Client: What is the target?

Consultant: A WXG100 family type VII secretion target from Neobacillus niacini, possibly one domain of it. The site runs along its helices and includes a connecting loop.

Client: Here is the target: MGINVHLAHSQANKISHYASTLRDVQQHLMQTRGSLNNGWQAQEMLYVNQAIEQMNREMMALASKLEGISSDISSAADGIKQEEEAKAKADSEAKAKAEAKKAHEKK

And the starting minibinder: DDTDDDDDDKDDSRDKIDSIAARIEDVKEQIEQIMRLKQKLWRIVAPALDKKSKDDPEPKKQLEELLRLFSKILKEILKDL

A model of the two together, with the target as the first chain:
Amino acid sequence: MGINVHLAHSQANKISHYASTLRDVQQHLMQTRGSLNNGWQAQEMLYVNQAIEQMNREMMALASKLEGISSDISSAADGIKQEEEAKAKADSEAKAKAEAKKAHEKK
Amino acid sequence: DDTDDDDDDKDDSRDKIDSIAARIEDVKEQIEQIMRLKQKLWRIVAPALDKKSKDDPEPKKQLEELLRLFSKILKEILKDL
């Protein structure tokens, strides 16, 4: 069962797009946090800021994991295809060598 | 003895695929954790913002809309993975 390189790259691109979208949302979250802090007393905002910052860290970590998965999918697909082509070439050469040896022995 | 080139199976490619599958499952679990964190954040934020939003409700509304968009994106990722 050979690997479909085009399908793998399409999936990697889709995952990378999700990572980019998460970073956009993360940027908007931090802008909204800034707006909340700009005219607000610090007492109750301490809890709000801590919760927003935890969410920000989790969004950044998720985006990084998705980018890593996207890169790894592309690399694995390319590597598997290269290995399959090299093995197919080696098998074809071995078969040709075996047939040549067989023809020689018929004598 | 013309078949003894079988040390080519480090299975590096298979190991990478298995690793990717495991990492995808880890991401799915993290997405579910983040959805719970989003709910917790709103439960902390909403009461605090009620006092402030009488003067300026726009930041609360913006945060609520952003969290709603975030949840939609997370659900799409989870479904697609």
């Amino acid at each position: 069962m050979g690997i479909n390189v085009h399908l793998a790259h399409s999936q990697a691109n889709k995952i990378s797009h999700y990572a980019s979208t998460l970073r956009d949302v993360q940027q908007h979250l931090m802008q909204t946090r800034g707006s909340l802090n700009n005219g607000w007393q610090a007492q109750e905002m301490l809890y709000v800021n801590q919760a927003i910052e935890q969410m920000n860290r989790e969004m950044m970590a998720l985006a990084s994991k998705l980018e890593g998965i996207s890169s790894d999918i592309s690399s694995a697909a390319d590597g598997i295809k290269q290995e399959e082509e090299a093995k197919a070439k080696a098998d074809s050469e071995a078969k040709a060598k075996a047939e040549a040896k067989k023809a020689h022995e018929k004598k | 003895d013309d078949t003894d080139d079988d040390d080519d199976d480090k299975d590096d490619s298979r190991d990478k695929i298995d690793s990717i599958a495991a990492r995808i499952e880890d991401v799915k679990e993290q997405i579910e954790q983040i959805m719970r964190l989003k709910q917790k954040l709103w439960r902390i934020v909403a009461p605090a913002l009620d006092k402030k939003s009488k003067d300026d409700p726009e930041p609360k509304k913006q945060l609520e809309e952003l969290l709603r968009l975030f949840s939609k994106i997370l659900k799409e990722i989870l479904k697609d993975l």

Consultant: All structures and outcomes here come from computation, not experiment. I give binder residues by position and target residues by letter and number. Each variant builds on the parent, the best design so far.

Client: Take V to W at position 45, L to I at 66, E to R at 76 and I to E at 77. The originals touch, respectively, V48; H28; Y18 faintly; and Y18, L22 and L66. Would the binder hold more firmly?

Consultant: No, less firmly, by prediction. Tryptophan reaches Y47 and A51, and isoleucine adds L29, but glutamate keeps only Y18. Losing hydrophobic packing at 77 may contribute.

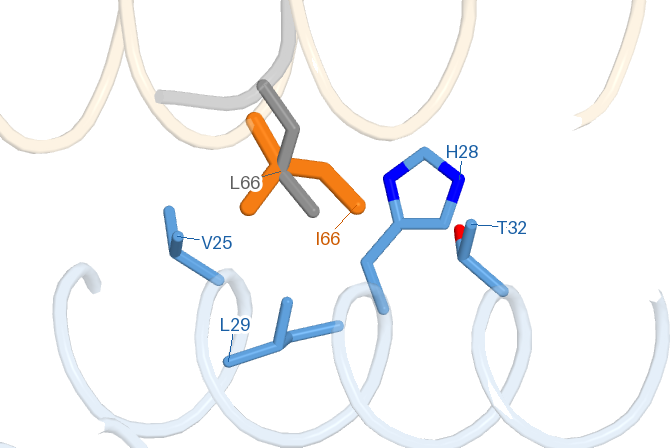
L (gray) to I (orange) at position 66, with target V25, H28, L29 and T32 in blue. Only one of the repeated predictions is pictured each time, with dashes for its possible hydrogen bonds; the text goes by what most predictions agree on, which may be fewer bonds.

Client: How does binding shift with L to S at position 63, which grazes L29, T32 and L36, and L to Y at 69, which rests on V25?

Consultant: Predicted binding hardly shifts, so the parent stays. Tyrosine keeps V25, and serine, brushing T32, probably has little to lose.

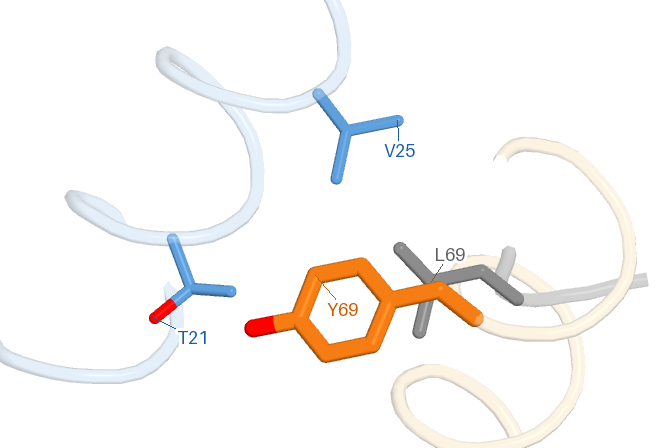
L to Y at position 69, with target T21 and V25.

Client: Does binding survive I to W at position 44 and L to Y at 74? The first skims Y47, the second L22 and L62.

Consultant: No, it weakens in the model. Both rings press closer to those partners, while positions 37 and 38 lose E58 and M55. The bulk may disturb the fit.

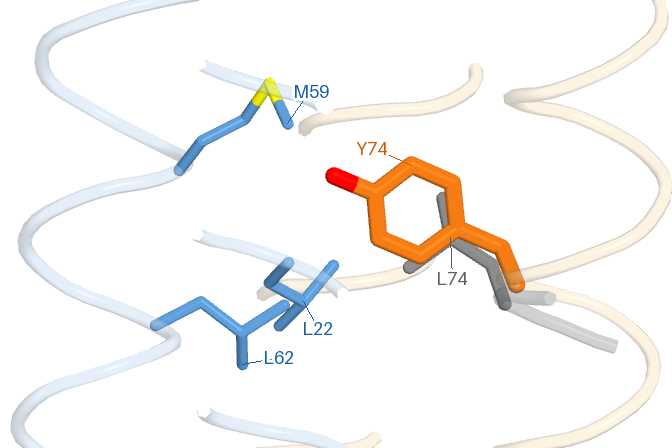
L to Y at position 74, with target L22, M59 and L62.

Client: What is the impact of L to F at position 37, V to K at 45, L to F at 66 and D to A at 80? They start against Q54 and E58; V48; H28; and K14 and Y18.

Consultant: Negative, the prediction says. Both phenylalanines reach M55, but lysine leaves V48 and alanine cannot keep the salt bridge to K14. Those losses may outweigh the added packing.

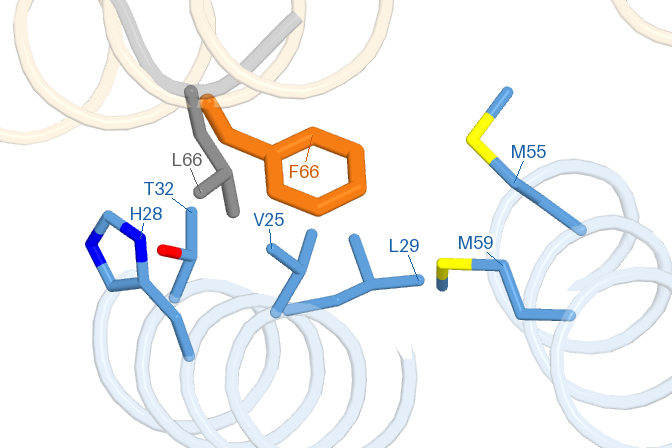
L to F at position 66, with target V25, L29, M55 and M59.

Client: What is expected of L to Y at position 41, I to V at 44, A to R at 48 and L to N at 74? The first contacts A51 and M55; the others only graze the target.

Consultant: Probably diminished binding, as modelled. Tyrosine trades M55 for Q54, valine loses touch, and arginine meets E44 and Y47. More polar groups at 41 and 74 may suit their greasy surroundings poorly.

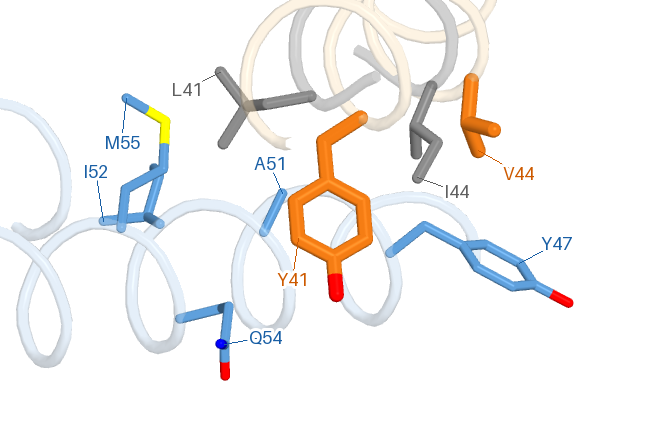
L to Y at position 41 and I to V at 44, with target Y47, A51, Q54 and M55.

Client: Position 20 lies against D72 and I73, and 59 against L36. Do I to E at position 20 and P to K at 59 hurt?

Consultant: Yes, they are predicted to. Lysine hydrogen-bonds to the S35 backbone, but glutamate loses I73 and sits beside D72, where like charges probably repel.

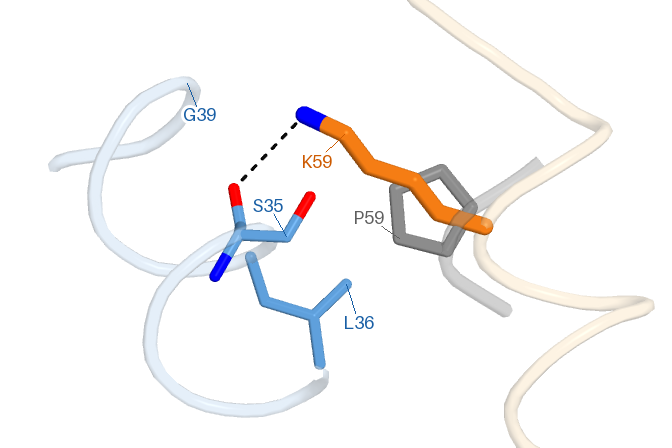
P to K at position 59, with target S35, L36 and G39.

Client: Would the binder hold more firmly with I to M at position 34, P to L at 59, Q to R at 62 and I to L at 73? The originals meet E58 and L62; L36; T32 faintly; and T21 and L22.

Consultant: Yes, more firmly in the prediction, and this becomes the parent. Methionine adds M59, the leucines at 59 and 73 add S35 and Y18, and arginine makes no lasting contact. Broader packing plausibly helps, though no single change can take the credit.

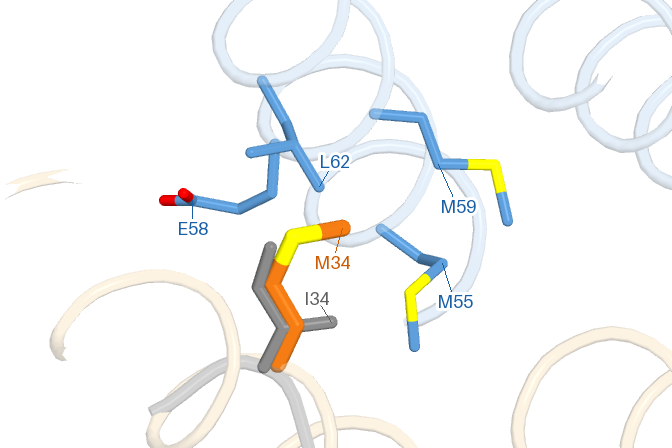
I to M at position 34, with target E58, M59 and L62.

Client: How does binding shift with L to V at position 37, K to N at 51, L to Q at 63 and D to F at 80? These touch Q54, M55 and E58; E44 lightly; T32; and K14 and Y18.

Consultant: Downward, as computed. Phenylalanine adds I15 but forfeits the K14 salt bridge and a hydrogen bond to Y18, while the shorter valine scarcely reaches its partners. Either could be responsible.

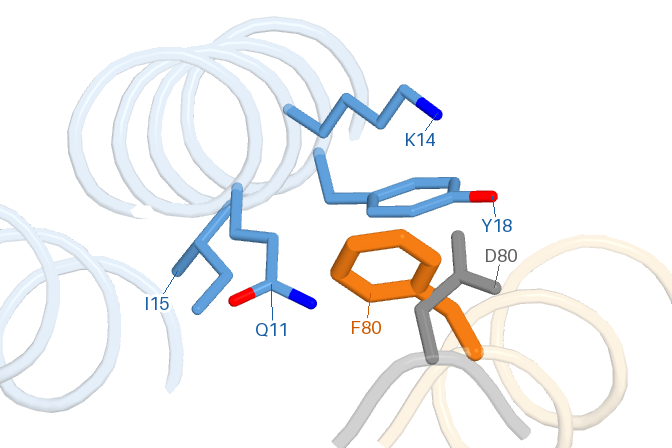
D to F at position 80, with target K14, I15 and Y18.

Client: Does binding survive I to F at position 24, L to F at 37, L to G at 59 and L to W at 63? Their current partners are I69; Q54, M55 and E58; S35 and L36; and T32.

Consultant: Yes, about intact by prediction, and the parent stays. Position 24 adds I15, and tryptophan adds L29, L36 and I52, perhaps offsetting the contacts glycine gives up.

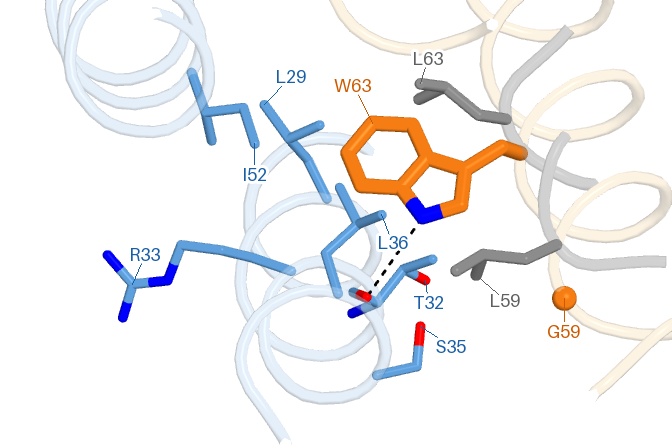
L to W at position 63 and L to G at 59, with target L29, T32, L36 and I52.

Client: How would you describe V to I at position 27 with L to K at 73? The valine contacts L62, K65 and I69; the leucine Y18, T21 and L22.

Consultant: Strongly negative, in the model. Isoleucine adds L66, but lysine retains only T21. A charge on that hydrophobic patch is a likely cause, though crowding at 27 may contribute.

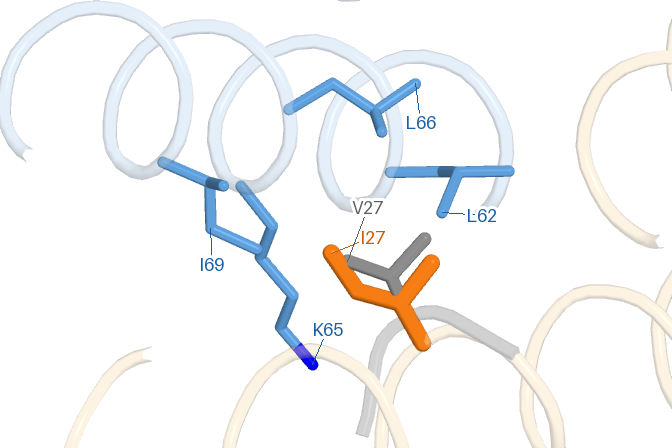
V to I at position 27, with target L62, K65, L66 and I69.

Client: What is expected from changing that same valine, V to A at position 27, plus E to A at 76, which leans on Y18?

Consultant: Predicted binding is roughly unchanged, so neither is kept. Position 27 now just brushes L62 and I69, and 76 retains Y18. Neither original side chain seems essential.

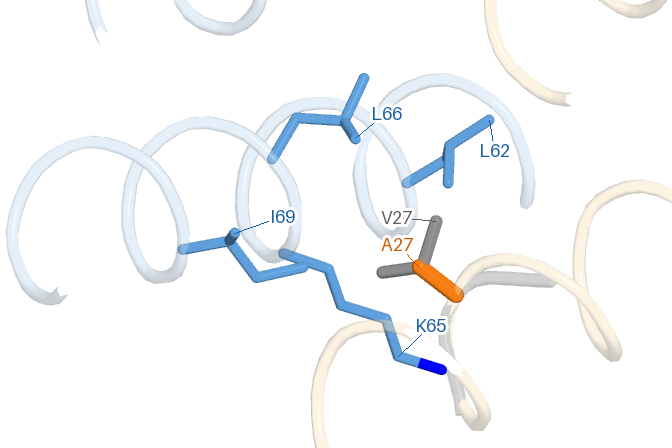
V to A at position 27, with target L62, K65, L66 and I69.

Client: Do I to K at position 17, L to Y at 41, I to M at 44 and L to M at 73 hurt? The originals touch I80 faintly; A51 and I52; Y47 and V48; and Y18, T21 and L22.

Consultant: Yes, the predicted loss is large. Positions 17 and 44 disengage, 41 swaps I52 for M55, and 73 swaps Y18 for V25. Several packing losses probably add up.

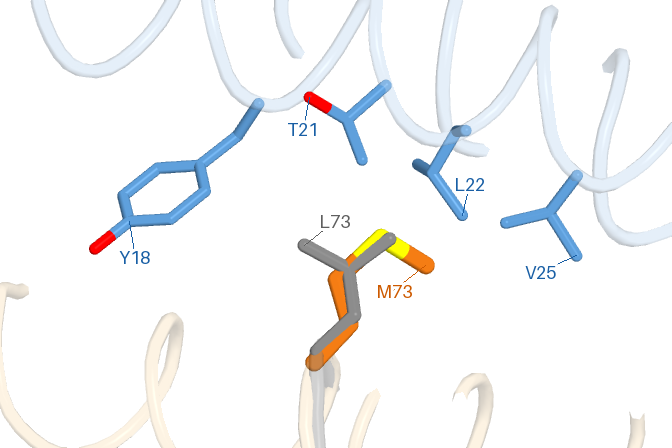
L to M at position 73, with target Y18, T21, L22 and V25.

Client: Would the hold be firmer with K to F at position 52, which rests on W40, and L to F at 74, which skims L62?

Consultant: No, it is modelled as weaker. The rings touch W40 and L22, respectively, but position 70 loses L22 and 77 loses L66. Bulk at 74 may displace its neighbours.

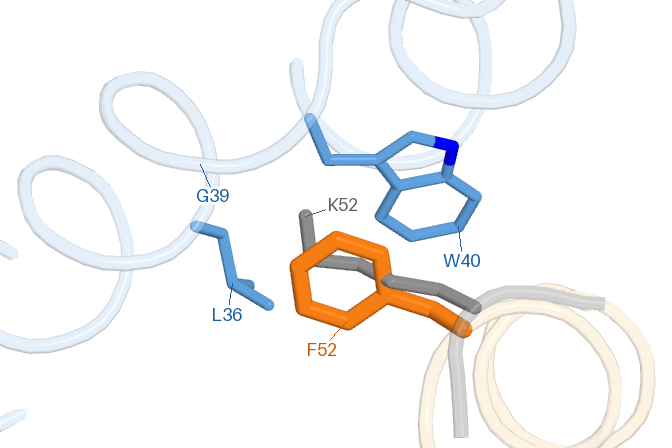
K to F at position 52, with target L36, G39 and W40.

Client: How does binding shift with L to P at position 37, now against Q54, M55 and E58, and K to F at 38, now grazing M55?

Consultant: Downward, by prediction. Phenylalanine settles against M55, but proline keeps only a trace of Q54 contact and probably strains the helix.

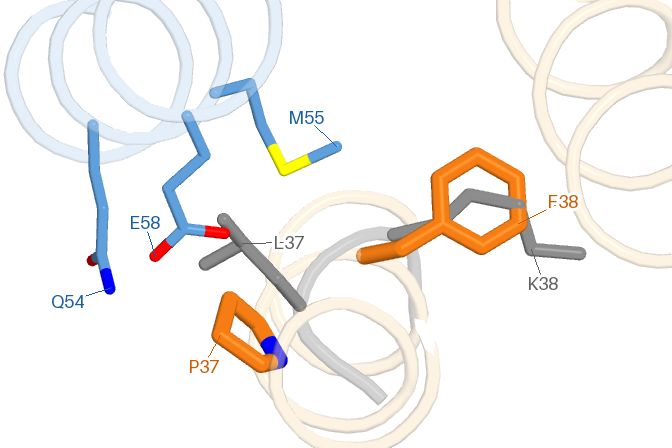
L to P at position 37 and K to F at 38, with target Q54, M55 and E58.

Client: Does binding survive K to N at position 52 and F to L at 70? The lysine touches W40; the phenylalanine L22, V25, M55 and M59.

Consultant: Yes, and it is predicted to improve, making this the parent. Asparagine keeps W40 and hydrogen-bonds to E44; leucine keeps just M55 and M59. The new bond or an easier fit could explain it.

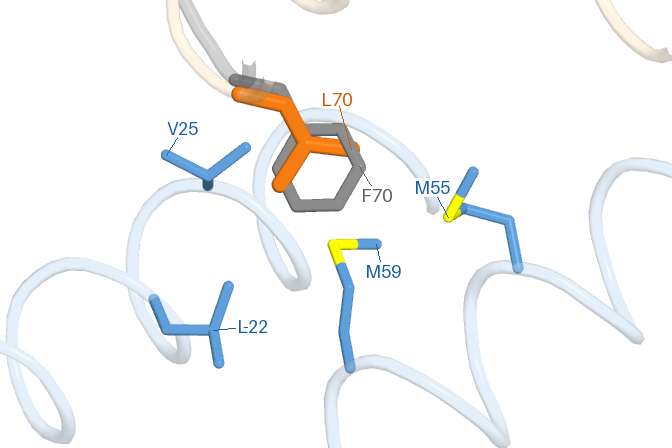
F to L at position 70, with target L22, V25, M55 and M59.

Client: What is the impact of S to N at position 13 and K to L at 60, where neither original has a stable contact?

Consultant: Most likely negative, as computed. Asparagine meets I80 and hydrogen-bonds to E83, and leucine meets L36 and W40. These gains don't explain the decline.

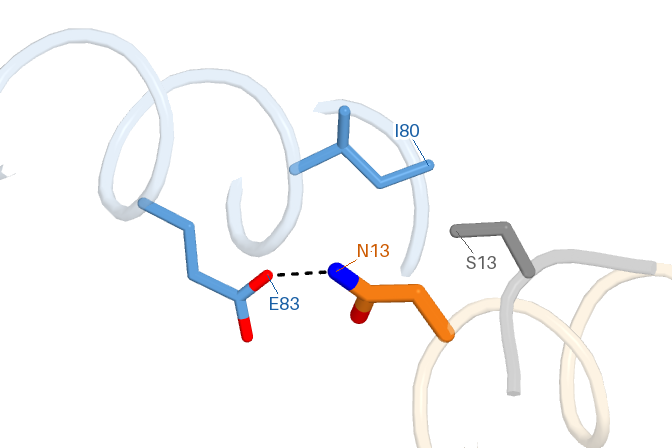
S to N at position 13, with target I80 and E83.

Client: What is expected of Q to N at position 30, N to H at 52, L to I at 74 and L to Y at 81? The glutamine hydrogen-bonds to E58 and K65; the others touch W40 and E44; L62 lightly; and I15.

Consultant: Greatly diminished predicted binding. Histidine keeps both partners and tyrosine adds a bond to Q11, but isoleucine loses contact and position 30 loses its hydrogen bonds. Asparagine is probably too short there.

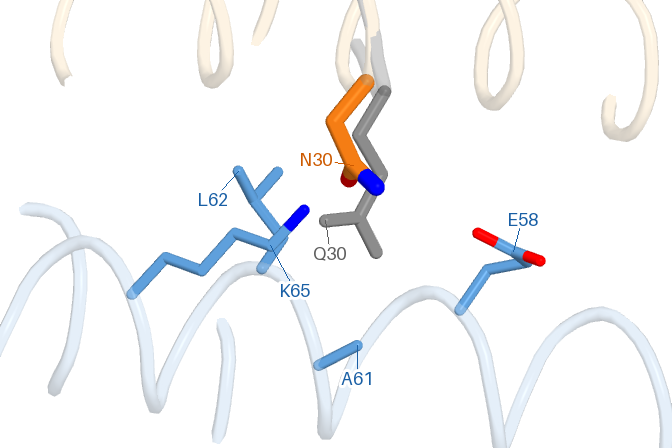
Q to N at position 30, with target E58, L62 and K65.

Client: Which design is best overall?

Consultant: The one carrying I to M at position 34, K to N at 52, P to L at 59, Q to R at 62, F to L at 70 and I to L at 73. It is predicted to bind far better than the start, with a confidently modelled interface: DDTDDDDDDKDDSRDKIDSIAARIEDVKEQIEQMMRLKQKLWRIVAPALDKNSKDDPELKKRLEELLRLLSKLLKEILKDL

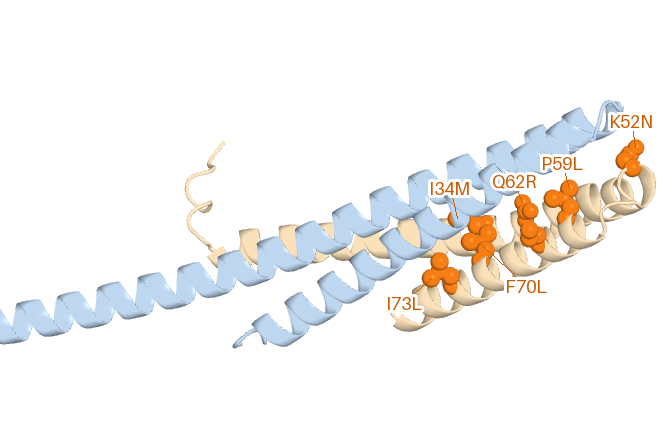
The final complex, with the target pale blue, the binder pale orange and changed side chains as orange spheres.

Client: So what does this target want?

Consultant: The changes come in groups, so individual roles are inferred. The predictions favor aliphatic side chains along both binder helices: methionine at 34 and leucine at 70 around M59, leucine at 37 and 41 along A51 to M55, isoleucine at 44 and valine at 45 on V48, leucine at 59 on L36, and leucine at 73 and isoleucine at 77 on Y18.

They also favor matched polar partners: glutamine at 30 for E58 and K65, asparagine at 52 for E44, and aspartate at 80 for K14. Salt bridges from 23 to D72 and from 26 to K65 persist, though untested. They disfavor charges at 20, 45, 73 and 77, aromatic rings at 41 and 74, and valine or proline at 37.